Engineering an antibody Fv against bacteriophage lambda head decoration protein D

The target is bacteriophage lambda head decoration protein D: MTEFLAGSNRMNFPQPPQLFAGSLEVTTNRRQVADNLKFQQYEVIAIVADKIVKFDPEGDDGSEVAAGIIANSVDTTTATGVAGQWSGFYTGGDFNHAALVWPAALTTLAQRRAVFATTATIAISSVL

The starting Fv, with VH and VL each numbered sequentially, is: VH: QVQLVQSGAEVKKPGASVKVSCKASGYTPTPDFNHWVRQAPGQGLEWMGRISMKLGLIKYAPRLQDRVTMTRDTSTSTVYMELSSLRSEDTAVYYCARSFLIPEFYWGQGTTVTVSS VL: DVVMTQSPLSLPVTLGQPASISCKSSQSLVRDRGNTALNWFQQRPGQSPRRLIYWASNLDSGVPDRFSGSGSGTDFTLKISRVEAEDVGVYYCMQDLNRLWTFGQGTRLEIK

Predicted complex (target, then binder):
């Protein structure tokens, strides 16, 4: 009998939310990340001038249009990162909104769905 | 062609509230922001704040943030501005305006609000 | 907050002569990815404002080419090459960085 060890010294670490909420086809692309930026894994991103930039829903330069979800954390800052990196990002799939990193102003499922409402390849959902 | 149509003129007593509407007709591309600007008689333009139709994101001018409330109804393409605790200095023409990602810009016709005792 | 300062505040002009209005911003209006967040508006007596210039120097649709905008960073100028009677009104510069608007005080243009 294989037994888990009772009395592990690790008790209550939260599990990361599952990324996908459904079976919609997963698609990806790659782009260079703009200089002097940091991204967390699964952060919603925009693309401006063919580079990955921060998604800013209150922006006025094209960054207010969400383009996908970055697949990995990236740092292109001069202090701690490497400029000129490329990164993969999701362009399609059904995503659990709780697994993604959103701008602080977007806190509800309804707001988060609206970000991708005109993007036919991306759905934003809740997983119980 | 987008047109912005505002609700009609209002006369209010000090201490009351007023709610002005601004309805867009025609195409409204996403994302869009709806701004409110007022102009007291003989004075310049004062920005009051703005609201995103799509996302409901709001910023108010700091001078007015305690008294102004902006809401929207996405199904009717209508935004609302409510100003509470009215004073005589709130007498003004209130304009809605929309700016779009492509450089198009529209003003409403203005709504005169008169606050008098 | 961004402060916008116009000069002059009153501009009497002889018909047919040029006019020039200055606008200064307390901070740069150049967006990281391109255009300059500076607009010019005209308000004729009794009317809603009308945009003349966007991105500091681009004429809006239907605006006569006697109007021009120039400037960079923090210093901007609206010029009318030959003032006509219909140009009477108040002119405002406005910055729109991050969808947060600030207007200048306005410049009243009158025919003397």

All structures and outcomes here are computed predictions, and none has been confirmed by experiment.

The first design changes VH Phe33 to Leu, VL Arg33 to Tyr and VL Trp101 to Arg. VH Phe33 rests against target Glu58, VL Arg33 touches target Val48 and Val53 and forms a salt bridge with Asp61, and VL Trp101 has no steady partner. Versus the incumbent, here the starting Fv, the design is predicted to bind worse. VL Tyr33 hydrogen-bonds to target Asp61 and VL Arg101 pairs with Asp60, but the pose shifts. VL Arg31 loses its own salt bridge to Asp60, and CDR-H2 loses hydrogen bonds to target Gln111 and Ala114. These losses probably outweigh the gains, and the mutations are dropped.

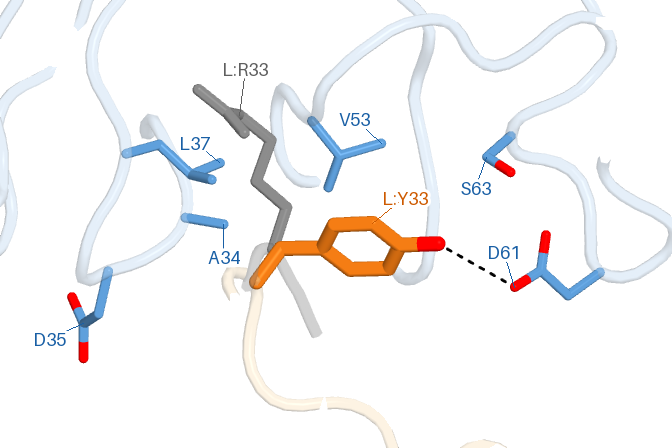
VL Arg33 to Tyr near target Leu37, Val53 and Asp61, with the old binder laid onto the new pose, the old side chain gray, the new one orange and target residues blue. In every panel, a dashed line is a polar contact in that particular model; only those that persist from model to model count as bonds in the text.

The second design combines VL Arg33 to Tyr with VH Leu101 to Met and VL Arg99 to His. VH Leu101 touches target Glu64, while VL Arg99 pairs with that glutamate, touches Asp60 and hydrogen-bonds to the Gly59 backbone. Carrying these mutations, the Fv is improved in predicted binding and becomes the incumbent. VL Tyr33 lies against target Val48, Val53 and Asp61, VL His99 keeps the Gly59 and Asp60 contacts, and VH Met101 makes no lasting contact. The two lost salt bridges appear dispensable, and an aromatic ring may suit the valines, though no single mutation can take the credit.

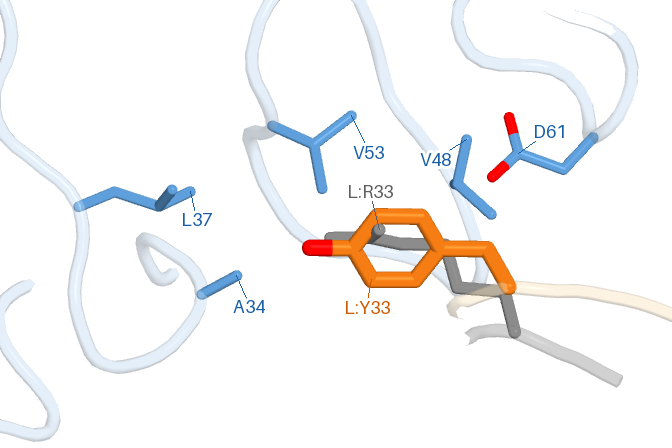
VL Arg33 to Tyr beside target Val48, Val53 and Asp61.

The third design changes VH Arg50 to Gln and VL Gly34 to Ala. The arginine forms a salt bridge with target Glu58, and the glycine has no steady contact. In short, the prediction is much worse binding. VH Gln50 still hydrogen-bonds to Glu58, but VH Leu55 lets go of target Gln111. A neutral amide is probably a poor substitute for a positive charge here, although replacing the glycine could also strain CDR-L1.

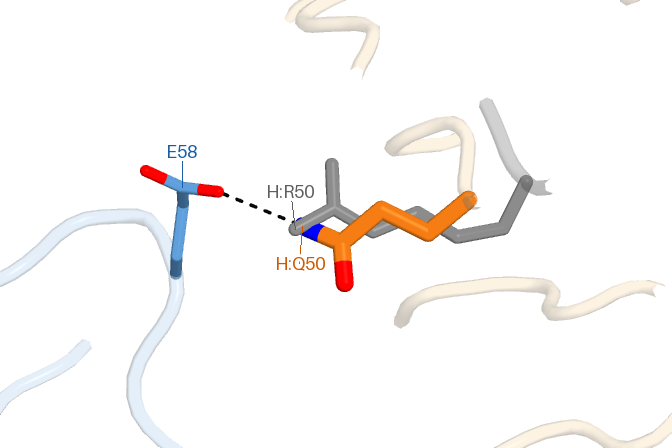
VH Arg50 to Gln beside target Glu58.

The fourth design changes VH Lys54 to Leu, VL Arg31 to Glu and VL Tyr33 to His. The lysine hydrogen-bonds to the backbone of target Ala114, the arginine pairs with Asp60 and touches Asp61, and the tyrosine covers Val48, Val53 and Asp61. Following these mutations, the Fv is expected to bind far more weakly. VL His33 keeps the tyrosine's partners, while VH Leu54 touches Ala114 without the hydrogen bond. VL Glu31 now sits close to both target aspartates, making charge repulsion a likely contributor.

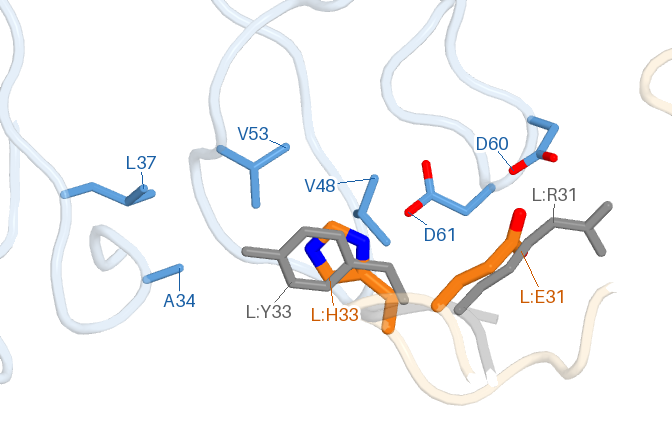
VL Tyr33 to His and VL Arg31 to Glu with target Val48, Val53, Asp60 and Asp61.

The fifth design changes VH Phe100 to Tyr and VL Asp32 to Ser. The phenylalanine has no steady target contact, and the aspartate only grazes target Asp61. Versus the incumbent, the design is predicted to bind about equally well, and it is not adopted. The new side chains engage the target no more than the old ones, which probably explains the tolerance.

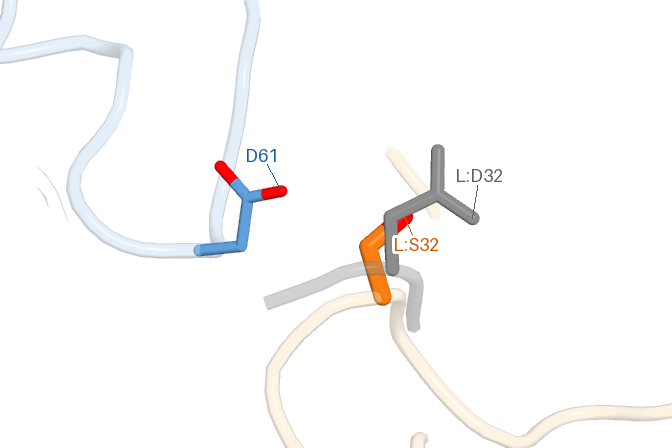
VL Asp32 to Ser near target Asp61.

The sixth design changes VL Arg31 to Gln and VL His99 to Lys. Both old residues meet target Asp60, the arginine through a salt bridge, and the histidine also bonds to the Gly59 backbone. Carrying this pair, the Fv is severely impaired in predicted binding relative to the incumbent. VL Gln31 offers Asp60 only a hydrogen bond, VL Lys99 loses the bond to Gly59, and VL Asn98 loses its backbone bond to Asp60. A positive charge placed nearby apparently cannot replace this network.

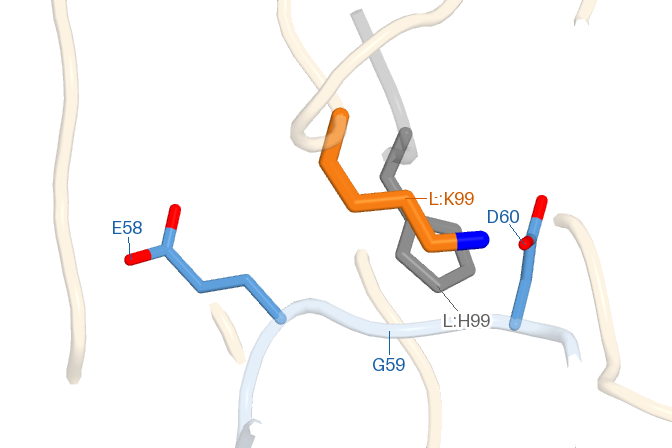
VL His99 to Lys beside target Glu58, Gly59 and Asp60.

The seventh design changes VH Phe33 to Leu and VL Tyr33 to His, replacing one ring that touches target Glu58 and another that covers Val48, Val53 and Asp61. The computed verdict is much worse binding. VH Leu33 still reaches Glu58, while VL His33 hydrogen-bonds to Asp61 and leaves Val48. Elsewhere, VH Leu55 loses target Gln111. The smaller side chains may let the Fv settle differently at the expense of CDR-H2, which also lost contacts in the earlier design containing VH Leu33.

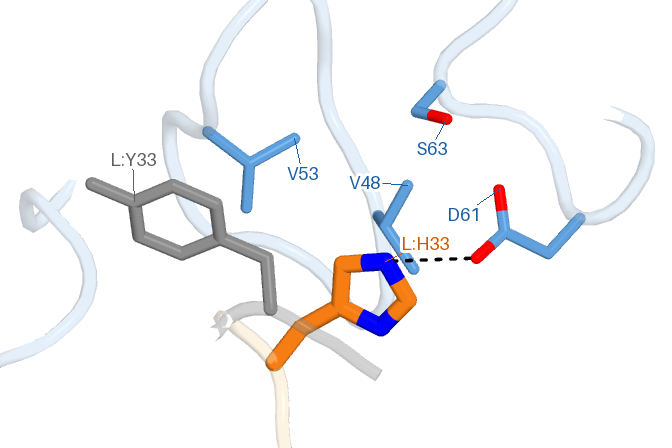
VL Tyr33 to His near target Val48, Val53 and Asp61, with the old binder laid onto the new pose.

The eighth design changes VH Leu55 to Met, VL Arg31 to Glu and VL Leu97 to Tyr. VH Leu55 touches target Gln111 and Ala114 and bonds to Gln111 through its own backbone. VL Arg31 pairs with target Asp60, which VL Leu97 merely brushes. Following these mutations, the Fv is predicted to bind far more weakly. No reliable pose emerges, so contacts cannot explain the result, though a glutamate facing the acidic loop is again a suspect.

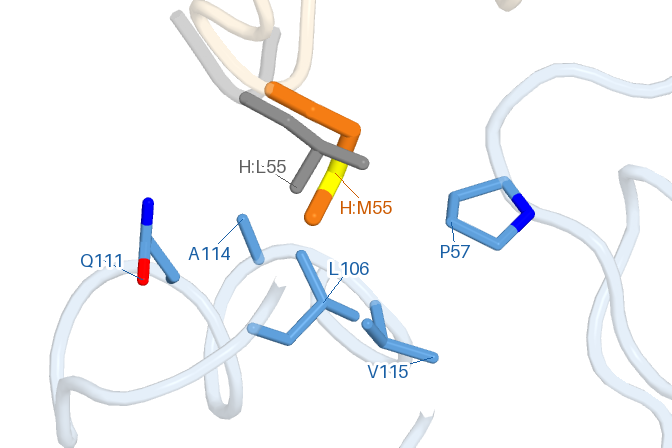
VH Leu55 to Met with target Pro57, Leu106, Gln111, Ala114 and Val115.

The ninth design changes VH Arg50 to Lys, VH Leu55 to Val and VL His99 to Ile. The old residues hold target Glu58, Gln111 and Gly59, respectively, through a salt bridge and hydrogen bonds. Versus the incumbent, the design is modelled as binding far worse. In a shifted pose, VH Lys50 bonds to the Glu58 backbone without a salt bridge, VH Val55 touches Leu106 and Ala114 but misses Gln111, and VL Ile99 rests on Glu58. VL Arg31 also switches from target Asp60 to Asp61. Losing several polar anchors at once is the likely cost.

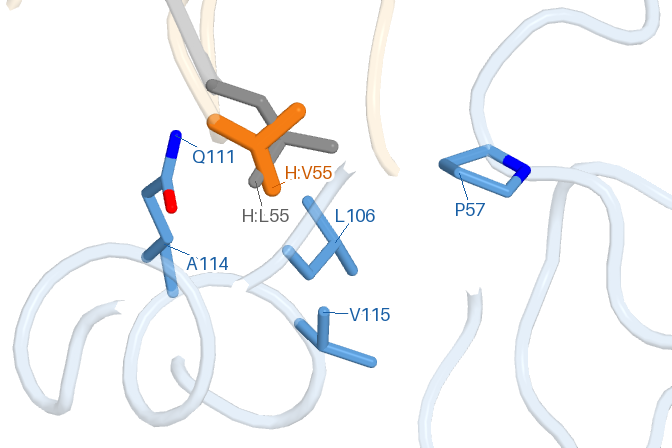
VH Leu55 to Val near target Leu106, Gln111 and Ala114.

The tenth design changes VL Tyr33 to Trp, VL Leu97 to Tyr and VL Asn98 to Phe. The tyrosine covers target Val48, Val53 and Asp61, the leucine brushes Asp60, and the asparagine's backbone bonds to Asp60. Carrying these mutations, the Fv is impaired in predicted binding. VL Trp33 lies on target Val48 and Ala49, VL Tyr97 stays peripheral, and VL Phe98 keeps the backbone bond while touching Gly59 and Asp60. Added aromatic bulk may suit this polar loop poorly, but the contacts reveal no clear cause.

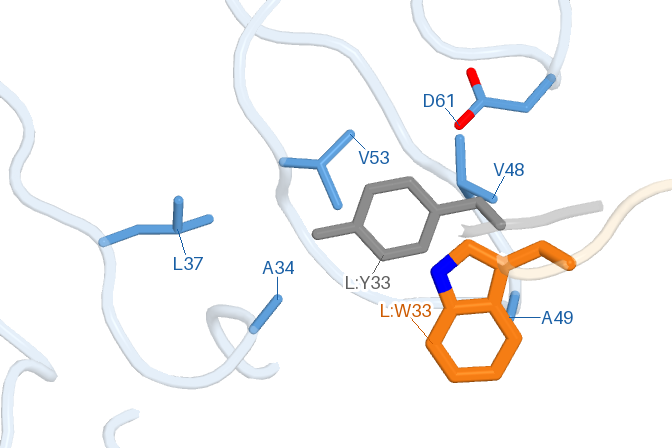
VL Tyr33 to Trp with target Val48, Ala49, Val53 and Asp61.

The eleventh design, still built on the second, changes VH Ser52 to Lys and VH Leu55 to Phe. The serine has no steady partner, and the leucine touches target Gln111 and Ala114. In short, the prediction is better binding, and this design becomes the incumbent. VH Phe55 retains the leucine's contacts, including the backbone bond, and also reaches target Pro57, Leu106 and Val115. VH Lys52 only grazes Pro57, and VL Tyr33 leaves target Val53. Fuller coverage of a largely hydrophobic patch is a plausible explanation, although neither mutation is tested alone.

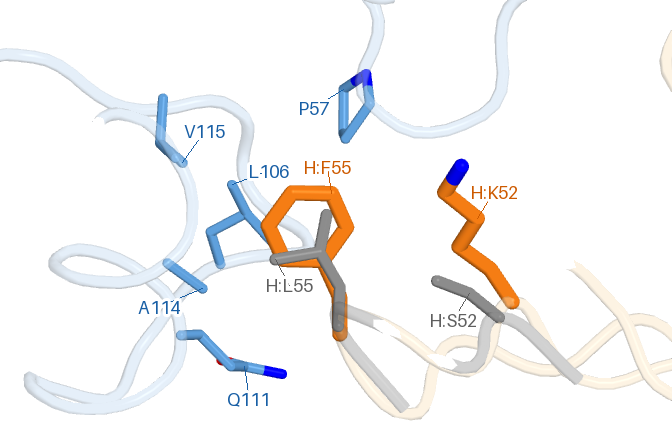
VH Leu55 to Phe and VH Ser52 to Lys with target Pro57, Leu106, Gln111, Ala114 and Val115.

The twelfth design changes VH Lys54 to Glu, VL Arg31 to Leu and VL Asp96 to Ser. The lysine bonds to the backbone of target Ala114, and the arginine pairs with target Asp60, which VL Asp96 scarcely reaches. Following these mutations, the Fv is expected to bind more weakly. VH Glu54 hardly meets Ala114, VL Leu31 touches Asp60 and Asp61 without balancing their charge, and VL Ser96 remains marginal. The missing hydrogen bond and salt bridge probably account for the decline.

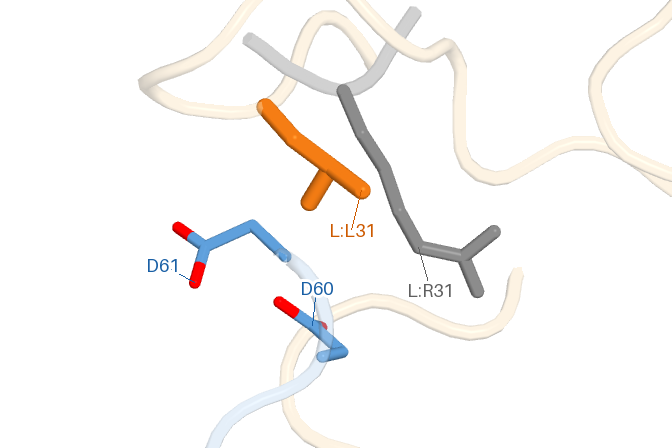
VL Arg31 to Leu beside target Asp60 and Asp61.

The thirteenth design changes VH Phe55 to Trp and VL Leu97 to Phe. VH Phe55 fills the patch around target Leu106 and Ala114, while VL Leu97 brushes Asp60. Versus the incumbent, the design is predicted to bind far worse. The Fv cannot be placed with confidence, leaving no contacts to interpret. The indole may be too large for the patch, but every design with an aromatic residue at VL position 97 has also lost ground.

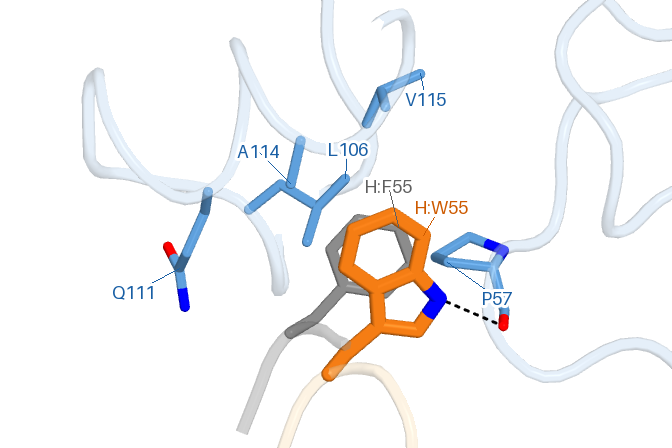
VH Phe55 to Trp with target Pro57, Leu106, Gln111, Ala114 and Val115.

The fourteenth design changes VL Asp32 to Ser and VL Leu59 to Arg, at positions with no steady target contact. Carrying both, the Fv is essentially unchanged in predicted binding, and the incumbent stays. Neither new residue engages the target, so the more positive net charge probably arises too far away to help.

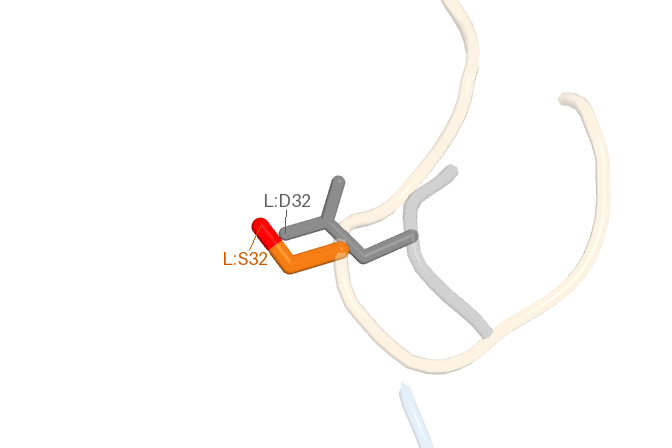
VL Asp32 to Ser, with no target residue close enough to be drawn.

The fifteenth design revisits VH Phe100 to Tyr and VL Asp32 to Ser in the present incumbent, where neither old residue has a steady partner. The computed verdict is little or no change in binding, and the pair is not kept. VH Tyr100 makes no lasting contact and VL Ser32 grazes target Asp61, again suggesting peripheral positions. VH Lys52 gains a hydrogen bond to the backbone of target Pro57 without evident benefit.

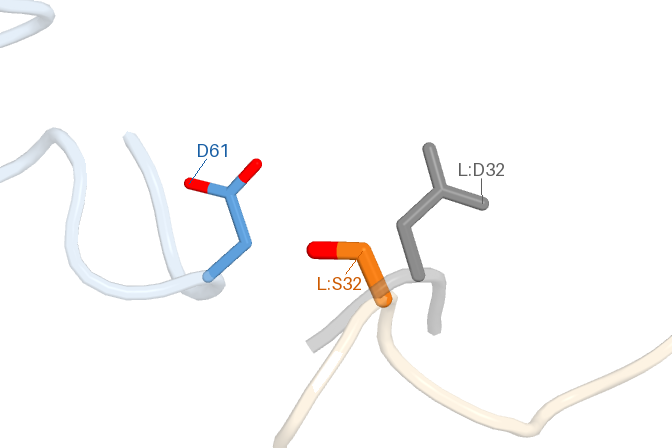
VL Asp32 to Ser near target Asp61.

The best design overall is the eleventh, which has a confidently modelled interface and is predicted to bind better than the starting Fv. It carries VH Ser52 to Lys, VH Leu55 to Phe, VH Leu101 to Met, VL Arg33 to Tyr and VL Arg99 to His.

Its sequence is: VH: QVQLVQSGAEVKKPGASVKVSCKASGYTPTPDFNHWVRQAPGQGLEWMGRIKMKFGLIKYAPRLQDRVTMTRDTSTSTVYMELSSLRSEDTAVYYCARSFMIPEFYWGQGTTVTVSS VL: DVVMTQSPLSLPVTLGQPASISCKSSQSLVRDYGNTALNWFQQRPGQSPRRLIYWASNLDSGVPDRFSGSGSGTDFTLKISRVEAEDVGVYYCMQDLNHLWTFGQGTRLEIK

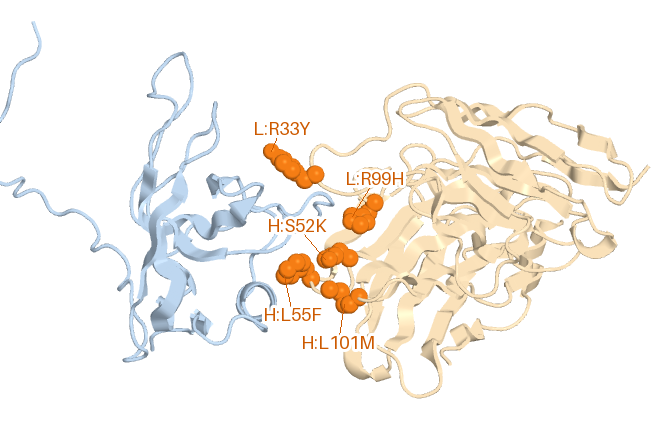
The whole final complex, with the target pale blue, the Fv pale orange and side chains that differ from the start as orange spheres.

The predictions favor a binder that meets the target's acidic loop with well-placed positive charges and hydrogen bonds. VH Arg50 and VH Lys59 pair with target Glu58, VL Arg31 pairs with Asp60, VL His99 bonds to the Gly59 backbone, and the backbone of VL Asn98 bonds to Asp60. Beside the loop, they favor medium-sized aromatic rings: VL Tyr33 on target Val48 and Ala49, and VH Phe55 between Pro57, Leu106 and the helix bearing Gln111, Ala114 and Val115. VH Lys54 adds a hydrogen bond to that helix, and VH Leu57 adds nonpolar packing against target Pro57 and Ala105.

Because the mutations come in groups, the warnings are inferences. The predictions disfavor neutral or acidic residues at VL 31, Gln or even Lys at VH 50, Leu at VH 33, loss of the lysine at VH 54, Met, Val or Trp at VH 55, His or Trp at VL 33, Lys or Ile at VL 99, and aromatic bulk at VL 97. The changes tried at VH 100, VL 32 and VL 59 are tolerated but bring no predicted gain.